# Side-chain edits in a minibinder against Lipocalin-15

The target is Lipocalin-15 from Catarrhini: MMSFLLGAILTLLWAPTAQAEVLLQPDFNAEKFSGLWYVVSMASDCRVFLGKKDHLSMSTRAIRPTEEGGLHVHMEFPGADGCNQVDAEYLKVGSEGHFRVPALGYLDVRIVDTDYSSFAVLYIYKELEGALSTMVQLYSRTQDVSPQALKSFQDFYPTLGLPKDMMVMLPQSDACNPESKEAP

The starting design is a 70-residue minibinder: NEEEYVEKELEELRIEMLKLYQIFGVDLEEVFEKEFGEDDDESDEEELEKMKKFLEEFMKKYGVKRNKKQ

Modelled complex:
């Protein structure tokens, strides 16, 4: 009957919560967060992809709140021939602005900082296909990146131990052409 | 020629896998190599077929939909 304590200890050793504390946007408001976002920059602990960053580009997220307090997120991103799409439900975890996305292996998603009208900084910790990774993404309401948005992003991701050279700016792409798909 | 065509197709598939990283945070080329092993002197054409199947199965498994027409 004592294996319970050993199991709990092992779980804590594998839990990502042992990392630096990741704060949430105070008083996060899902309705204000809704609508269209561009993903304009990313920082990650995967060094292999930093060497191939010329192949990465902007994507979009169209977000709306759900009745359960989560988010529905429609994602569009360039593929080799056209535009790829993913729809996912972000499930609220306790605090506002804190989610899980089991369908994508997102174990811990946090809205770290946002002014709702121009930018947001997102933290994503995930496991998929046996790989653990951390992604930090900068969202923008426009395809241009304001100095304020970039400063917030660049002040945050190093607090997770990611050096400044672990960041890429994501160039624009016409593959998904999100302006032509906007509906009133 | 055929060898140049196949090599370009392989590179396009590797690029597709990189583009999926922005959503899934996984080095899919590494997953492909672990699942299929490698370096058994197989031709580029054989690798192309395996990589196509791998990517199609991944996209189906995780609900990635393609819009082929622009």
């Amino acid at each position: 009957m004592m294996s319970f304590l050993l199991g709990a200890i092992l779980t804590l050793l594998w839990a990502p919560t042992a990392q630096a504390e990741v704060l949430l946007q105070p008083d996060f408001n899902a309705e204000k967060f809704s609508g269209l976002w561009y993903v304009v920059s990313m920082a990650s602990d995967c060094r292999v992809f930093l060497g191939k960053k010329d192949h990465l580009s902007m994507s979009t997220r169209a977000i709306r709140p759900t009745e359960e307090g989560g988010l529905h997120v429609h994602m569009e991103f360039p593929g080799a021939d056209g535009c790829n799409q993913v729809d996912a439900e972000y499930l609220k975890v306790g605090s506002e602005g804190h989610f899980r996305v089991p369908a994508l292996g997102y174990l811990d998603v946090r809205i770290v900082d946002t002014d709702y009208s121009s930018f947001a900084v997102l933290y994503i910790y995930k496991e998929l296909e046996g790989a653990l990774s951390t992604m930090v993404q900068l969202y923008s309401r426009t395809q241009d990146v304001s100095p304020q948005a970039l400063k917030s992003f660049q002040d945050f991701y190093p607090t997770l131990g990611l050096p400044k050279d672990m960041m890429v700016m994501l160039p624009q792409s016409d593959a998904c052409n999100p302006e032509s798909k906007e509906a009133p | 020629n055929e060898e140049e065509y196949v090599e370009k197709e392989l590179e396009e598939l590797r690029i597709e896998m990189l583009k999926l990283y922005q959503i899934f945070g996984v080095d899919l080329e590494e997953v492909f190599e672990k699942e299929f092993g490698e370096d058994d002197d197989e031709s580029d054409e054989e690798e192309l077929e395996k990589m196509k199947k791998f990517l199609e199965e991944f996209m189906k498994k995780y609900g990635v939909k393609r819009n082929k027409k622009q």

All structures and effects described here are computed by structure prediction, not measured, and real binding may differ.

1. The binder edit Glu9→Arg is expected to reduce affinity. Glu9, in the first helix, has no steady contact with the target, whereas arginine forms a salt bridge with the target's Glu129. The binder also adopts a different pose, so the new charge pair may come at the expense of the original fit. The starting sequence remains the working design.

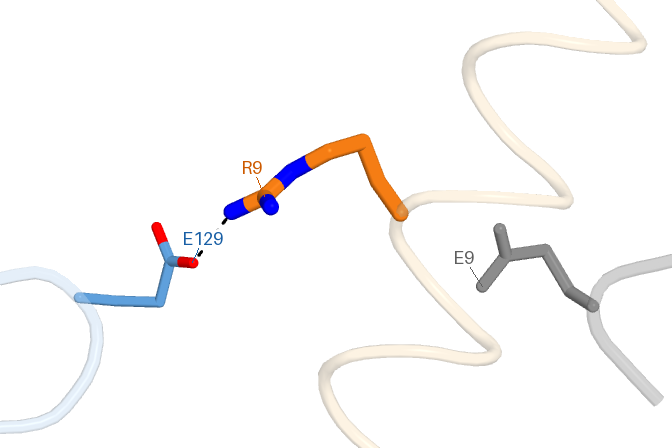
Glu9→Arg near target Glu129, with the old binder laid onto the new pose; in close-ups the old side chain is gray, the new one orange and target residues blue. Each close-up shows one of several predicted models, with close polar atoms joined by dashes; the text follows the consensus of the predictions, so the two can differ.

2. Leu20→Trp + Gly25→Trp gives a poorer predicted binder. Trp20, in the first helix, keeps leucine's contact with target Phe77. In the following loop, Trp25 trades glycine's backbone hydrogen bond to target Ser133 for contact with Met42, Tyr106, Ile124, Lys126 and Met135. Elsewhere, binder Phe58 loses target Leu128 and binder Val64 loses Asn84. The bulky rings may disturb the surrounding fit, though neither can be blamed alone, and both are dropped.

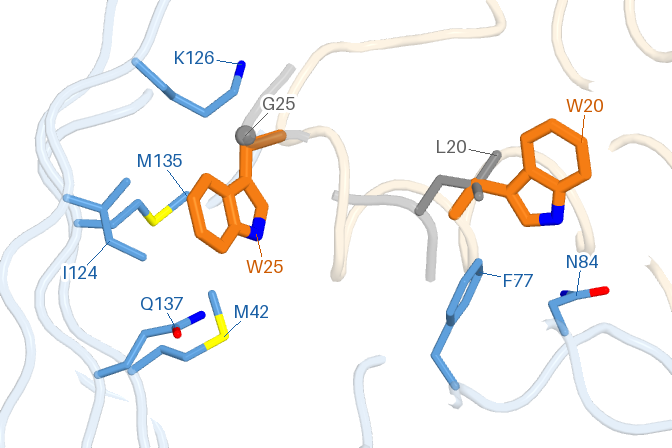
Leu20→Trp + Gly25→Trp among target Met42, Phe77, Ile124, Lys126 and Met135.

3. Val26→Glu leaves predicted affinity about the same. Either side chain at this loop position rests against target Leu128, which suggests that the carbon stem of glutamate can stand in for valine. The working design keeps Val26.

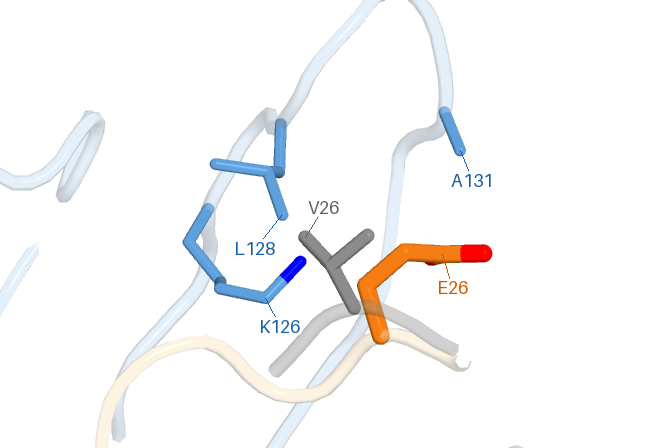
Val26→Glu beside target Lys126, Leu128 and Ala131.

4. The calculation strongly disfavors Val31→Glu + Tyr62→Asn. Val31, in the second helix, only grazes target Glu129, and glutamate puts a like charge beside it. Tyr62, in the third helix, lies against target Leu128 and hydrogen-bonds to Glu129; the shorter asparagine does neither. Binder Phe24, Val26 and Phe58 also lose Leu128. Repulsion and lost hydrophobic contact probably outweigh a new salt bridge from binder Lys34 to Glu129, and the pair is discarded.

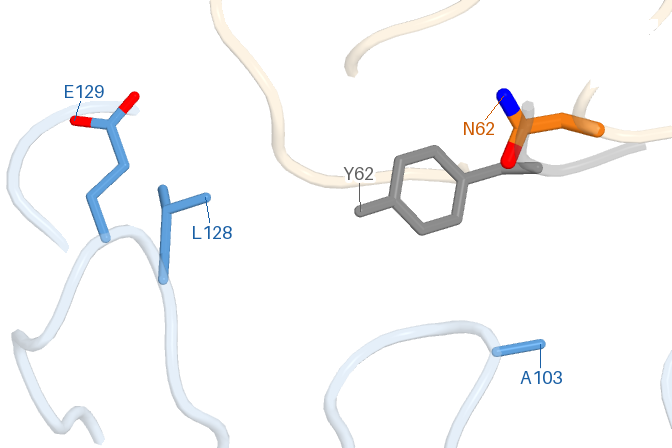
The Tyr62→Asn edit near target Ala103, Leu128 and Glu129.

5. With Ile23→Met, the modelled interaction gets weaker. Ile23, at the end of the first helix, nestles against target Met75, Phe77 and Leu104, and its backbone hydrogen-bonds to Tyr106. Methionine retains only Met75 and Phe77. Both side chains are hydrophobic, so shape is the likely difference: compact, branched isoleucine seems to fit better than a long, flexible chain. Ile23 stays.

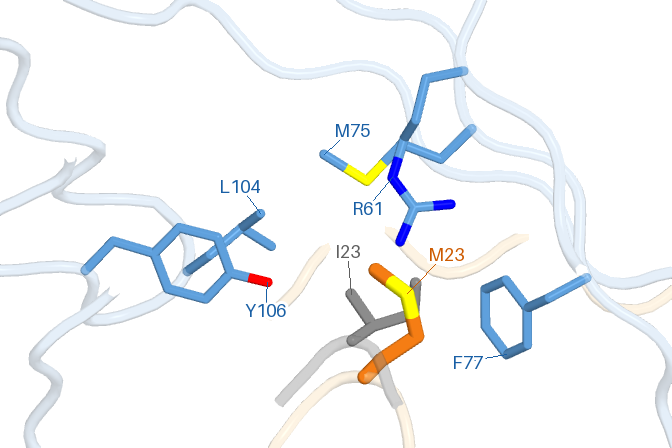
Ile23→Met with target Arg61, Met75, Phe77, Leu104 and Tyr106.

6. The Leu18→Arg mutant is expected to be a weaker binder. From the first helix, Leu18 leans on target Lys52 and His55, while arginine merely brushes Lys52. Binder Phe24 and Phe58 also lose target Leu128. Leucine can lie along the nonpolar stem of a lysine, whereas arginine brings a like charge, which may explain its poorer fit. Leu18 is retained.

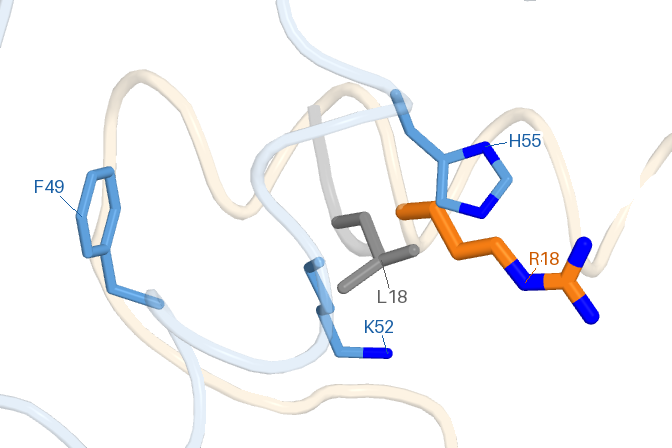
Leu18→Arg beside target Phe49, Lys52 and His55.

7. Ile23→Trp + Asp27→Asn is expected to reduce affinity greatly. The mutant cannot be placed reliably on the target, so its contacts cannot be interpreted. Tryptophan may be too large for the hydrophobic site that Ile23 occupies, but the loop residue Asp27, which touches target Val48, loses its charge at the same time. Neither edit is kept.

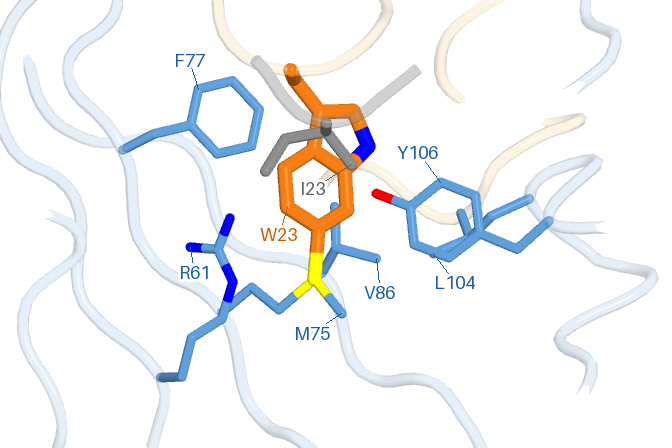
The Ile23→Trp edit with target Met75, Phe77, Val86, Leu104 and Tyr106.

8. Ile23→Arg makes a far poorer predicted binder. Again the binding position is uncertain, and here a single edit is responsible. A long, charged side chain is presumably ill suited to the nonpolar surface of target Met75, Phe77 and Leu104. As with methionine and tryptophan, the compact shape of isoleucine is also lost. The working design is unchanged.

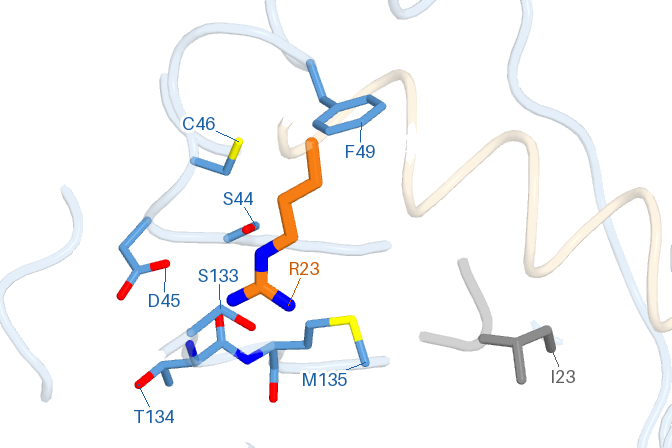
Ile23→Arg, with the mutant laid onto the earlier pose, near target Ser44, Asp45, Phe49 and Met135.

9. For Glu16→Arg + Lys19→Met, both in the first helix, the modelled interaction gets much weaker. Glu16 sits against target Gly79 and Ala80 and hydrogen-bonds to the Ala80 backbone and to Asn84; arginine replaces all this with a salt bridge to Asp81. Met19 touches target Leu56, Phe77 and Pro78 but lacks lysine's hydrogen bond to the His55 backbone. The new contacts apparently fail to repay the lost hydrogen bonds, although the edits cannot be judged separately. Both are set aside.

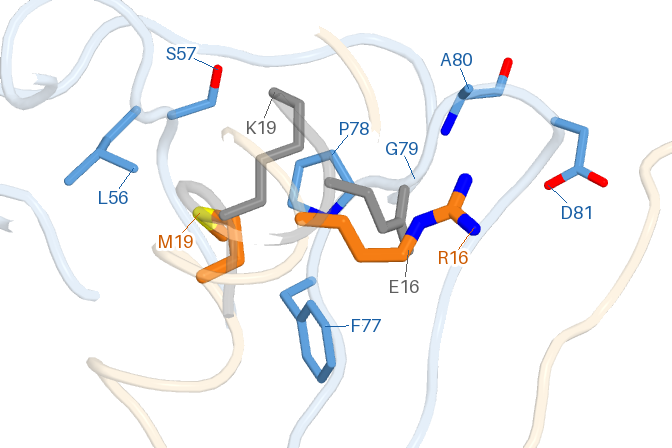
Glu16→Arg + Lys19→Met with target Leu56, Phe77, Pro78, Ala80 and Asp81.

10. The calculation is essentially indifferent to Gln70→Ala. Neither residue makes a lasting contact with the target from the binder's C-terminus, so there is probably little to gain or lose by trimming this side chain. Gln70 remains.

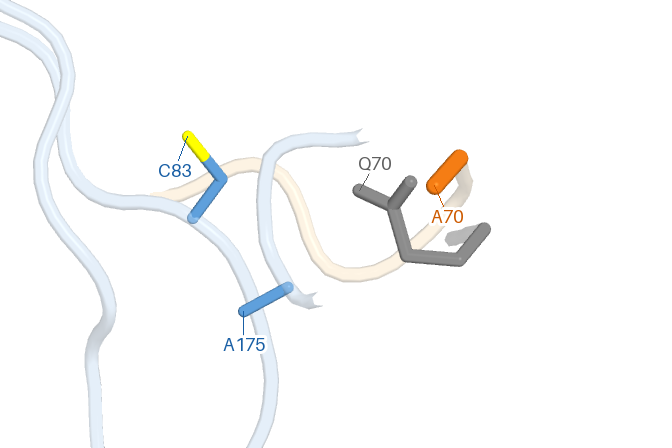
Gln70→Ala with target Cys83 and Ala175.

11. Phe58→Leu + Val64→Ile has little effect on predicted affinity. The smaller Leu58, in the third helix, retains only a slight touch on target Leu128. Ile64, in the loop beyond, meets target Asn84 and Val86 just as valine does. These conservative hydrophobic exchanges appear to be tolerated together, but they are not carried forward.

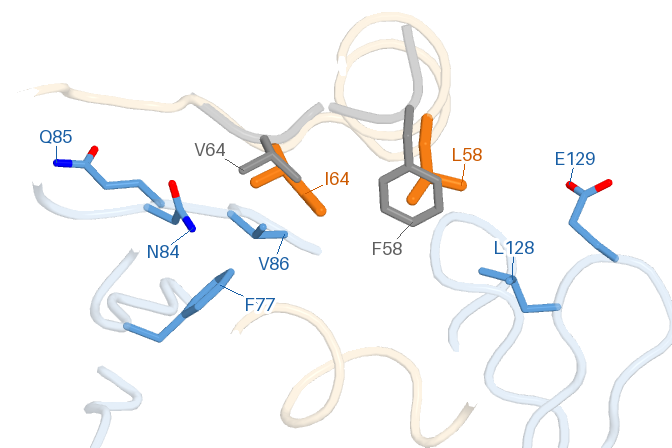
Phe58→Leu + Val64→Ile with target Asn84, Val86 and Leu128.

12. Lys19→His + Tyr21→Gln is expected to enhance affinity. His19 keeps contact with target Pro78, adds Leu56, and hydrogen-bonds to the backbone of Ser57 instead of His55. Gln21 only skims target Val48, giving up tyrosine's contacts with Met42, Ser44, Cys46 and Phe49. Along the same helix, binder Glu12 and Leu13 now reach target Ala80 and Gln22 reaches Met42, although Phe24 and Val26 lose Leu128. The helix may seat better with a polar ring at 19 and less bulk at 21, but the contribution of each is unknown. This mutant becomes the working design.

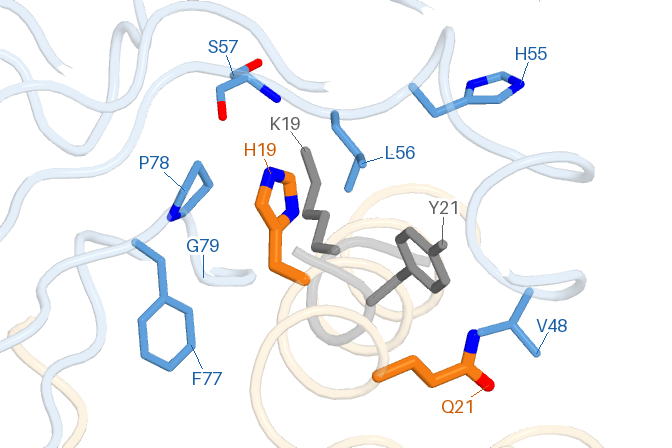
Lys19→His + Tyr21→Gln with target Val48, His55, Leu56, Ser57 and Pro78.

13. Adding Gly25→Asn is favored by the calculation. In the working design, Gly25 makes only glancing contact with target Glu127 and Leu128. Asparagine hydrogen-bonds to Lys126 and to the backbones of Leu104 and Glu127, and lies against Lys126 and Leu128. This seems to outweigh losses that include binder Ile23's backbone bond to target Tyr106 and Phe24's contact with Leu104. A small amide, able both to donate and to accept hydrogen bonds, plausibly suits these exposed backbone groups better than the tryptophan of mutant 2. Asn25 joins His19 and Gln21 in the working design.

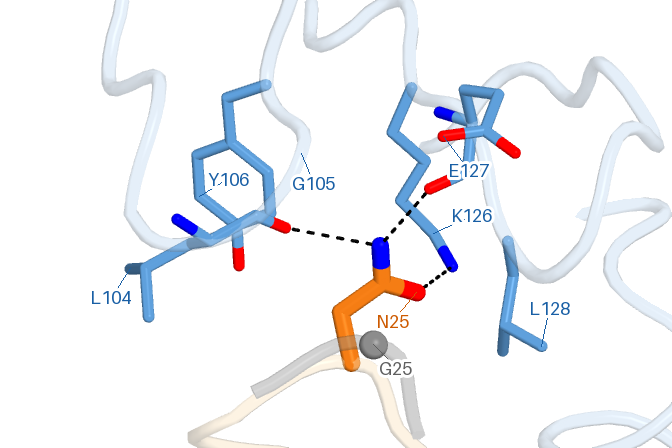
Gly25→Asn with target Leu104, Lys126, Glu127 and Leu128.

14. Glu16→Lys + Met59→Trp is expected to be a much weaker binder. No dependable pose emerges. Lysine removes the carboxylate that hydrogen-bonds to target Ala80 and Asn84, while tryptophan adds bulk in the third helix, where Met59 scarcely reaches Asn84. Together with mutant 9, this suggests that position 16 does not suit a positive charge, though both mutants carry a second edit. The pair is dropped.

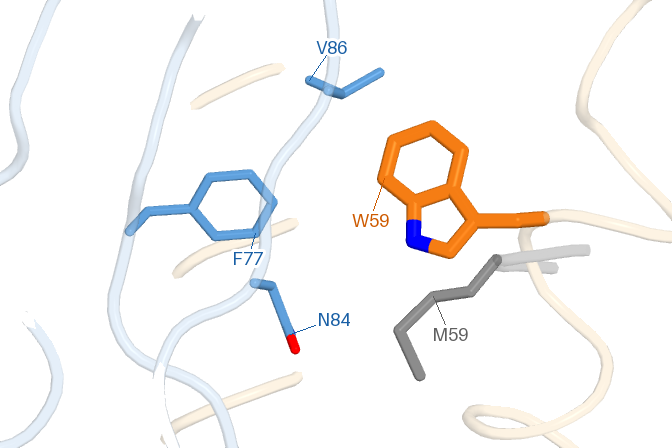
The Met59→Trp edit, with the mutant laid onto the earlier pose, near target Phe77, Asn84 and Val86.

15. Gly63→Met + Gln70→Tyr is strongly disfavored by the calculation. Gly63 lightly touches target Gln85 and Val86, Gln70 has no steady partner, and the mutant's placement is too uncertain for contacts to explain the result. One possibility is that glycine permits the turn into the short binder strand where Lys65 and Asn67 pair with the target's backbone. Position 70 tolerates alanine, but that does not rule out an effect of tyrosine. Neither edit is adopted.

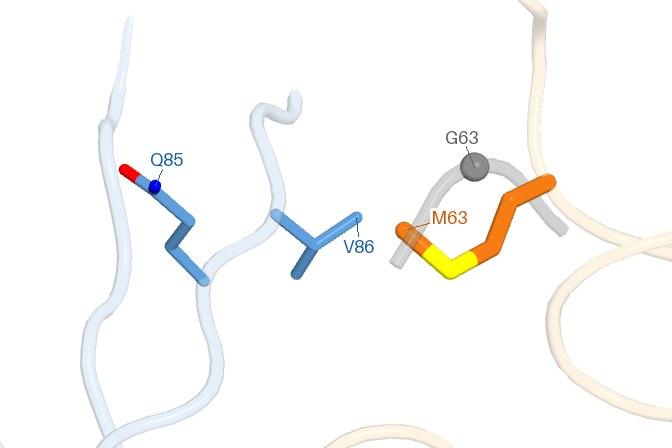
The Gly63→Met edit, with the mutant laid onto the earlier pose, beside target Gln85 and Val86.

The best design overall is mutant 13, which carries Lys19→His + Tyr21→Gln + Gly25→Asn. It has a confidently modelled interface and is a far better predicted binder than the start.

Its sequence is: NEEEYVEKELEELRIEMLHLQQIFNVDLEEVFEKEFGEDDDESDEEELEKMKKFLEEFMKKYGVKRNKKQ

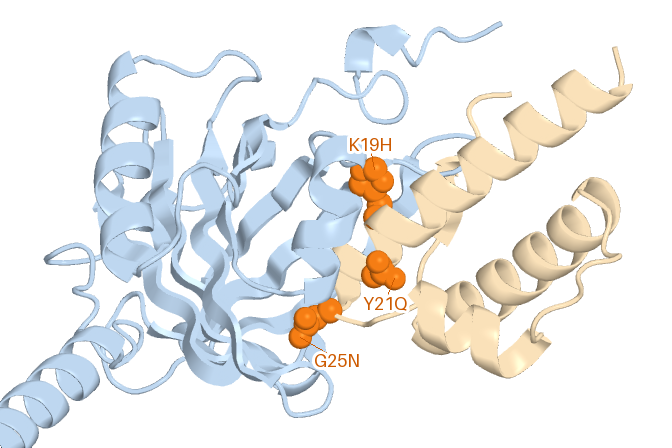
The final complex, with the target pale blue, the binder pale orange and the side chains that differ from the start as orange spheres.

For this target, the predictions favor an interface built on the binder's first helix and the loop after it. Position 23 calls for a compact, branched hydrophobe against target Met75 and Phe77, and position 18 for a nonpolar side chain against Lys52 and His55. Small polar groups that reach the target's backbone complete the fit: Asn25 bonds to Leu104 and Glu127, Glu16 to Ala80, and His19, favored in combination with Gln21, to Ser57. The final model also retains binder Leu20 against target Phe77, binder Val64 against Asn84 and Val86, and the backbone pairing of binder Lys65 and Asn67 with target Gln85 and Cys83.

The predictions argue against long, bulky or charged replacements at 23 and against arginine at 9 or 18. Less certainly, because the evidence comes from paired edits, they disfavor a positive charge at 16, tryptophans at 20 and 25, an acid at 31 with the loss of Tyr62, and replacement of Gly63. A new salt bridge or a larger contact patch is not enough in these models if it displaces the existing fit.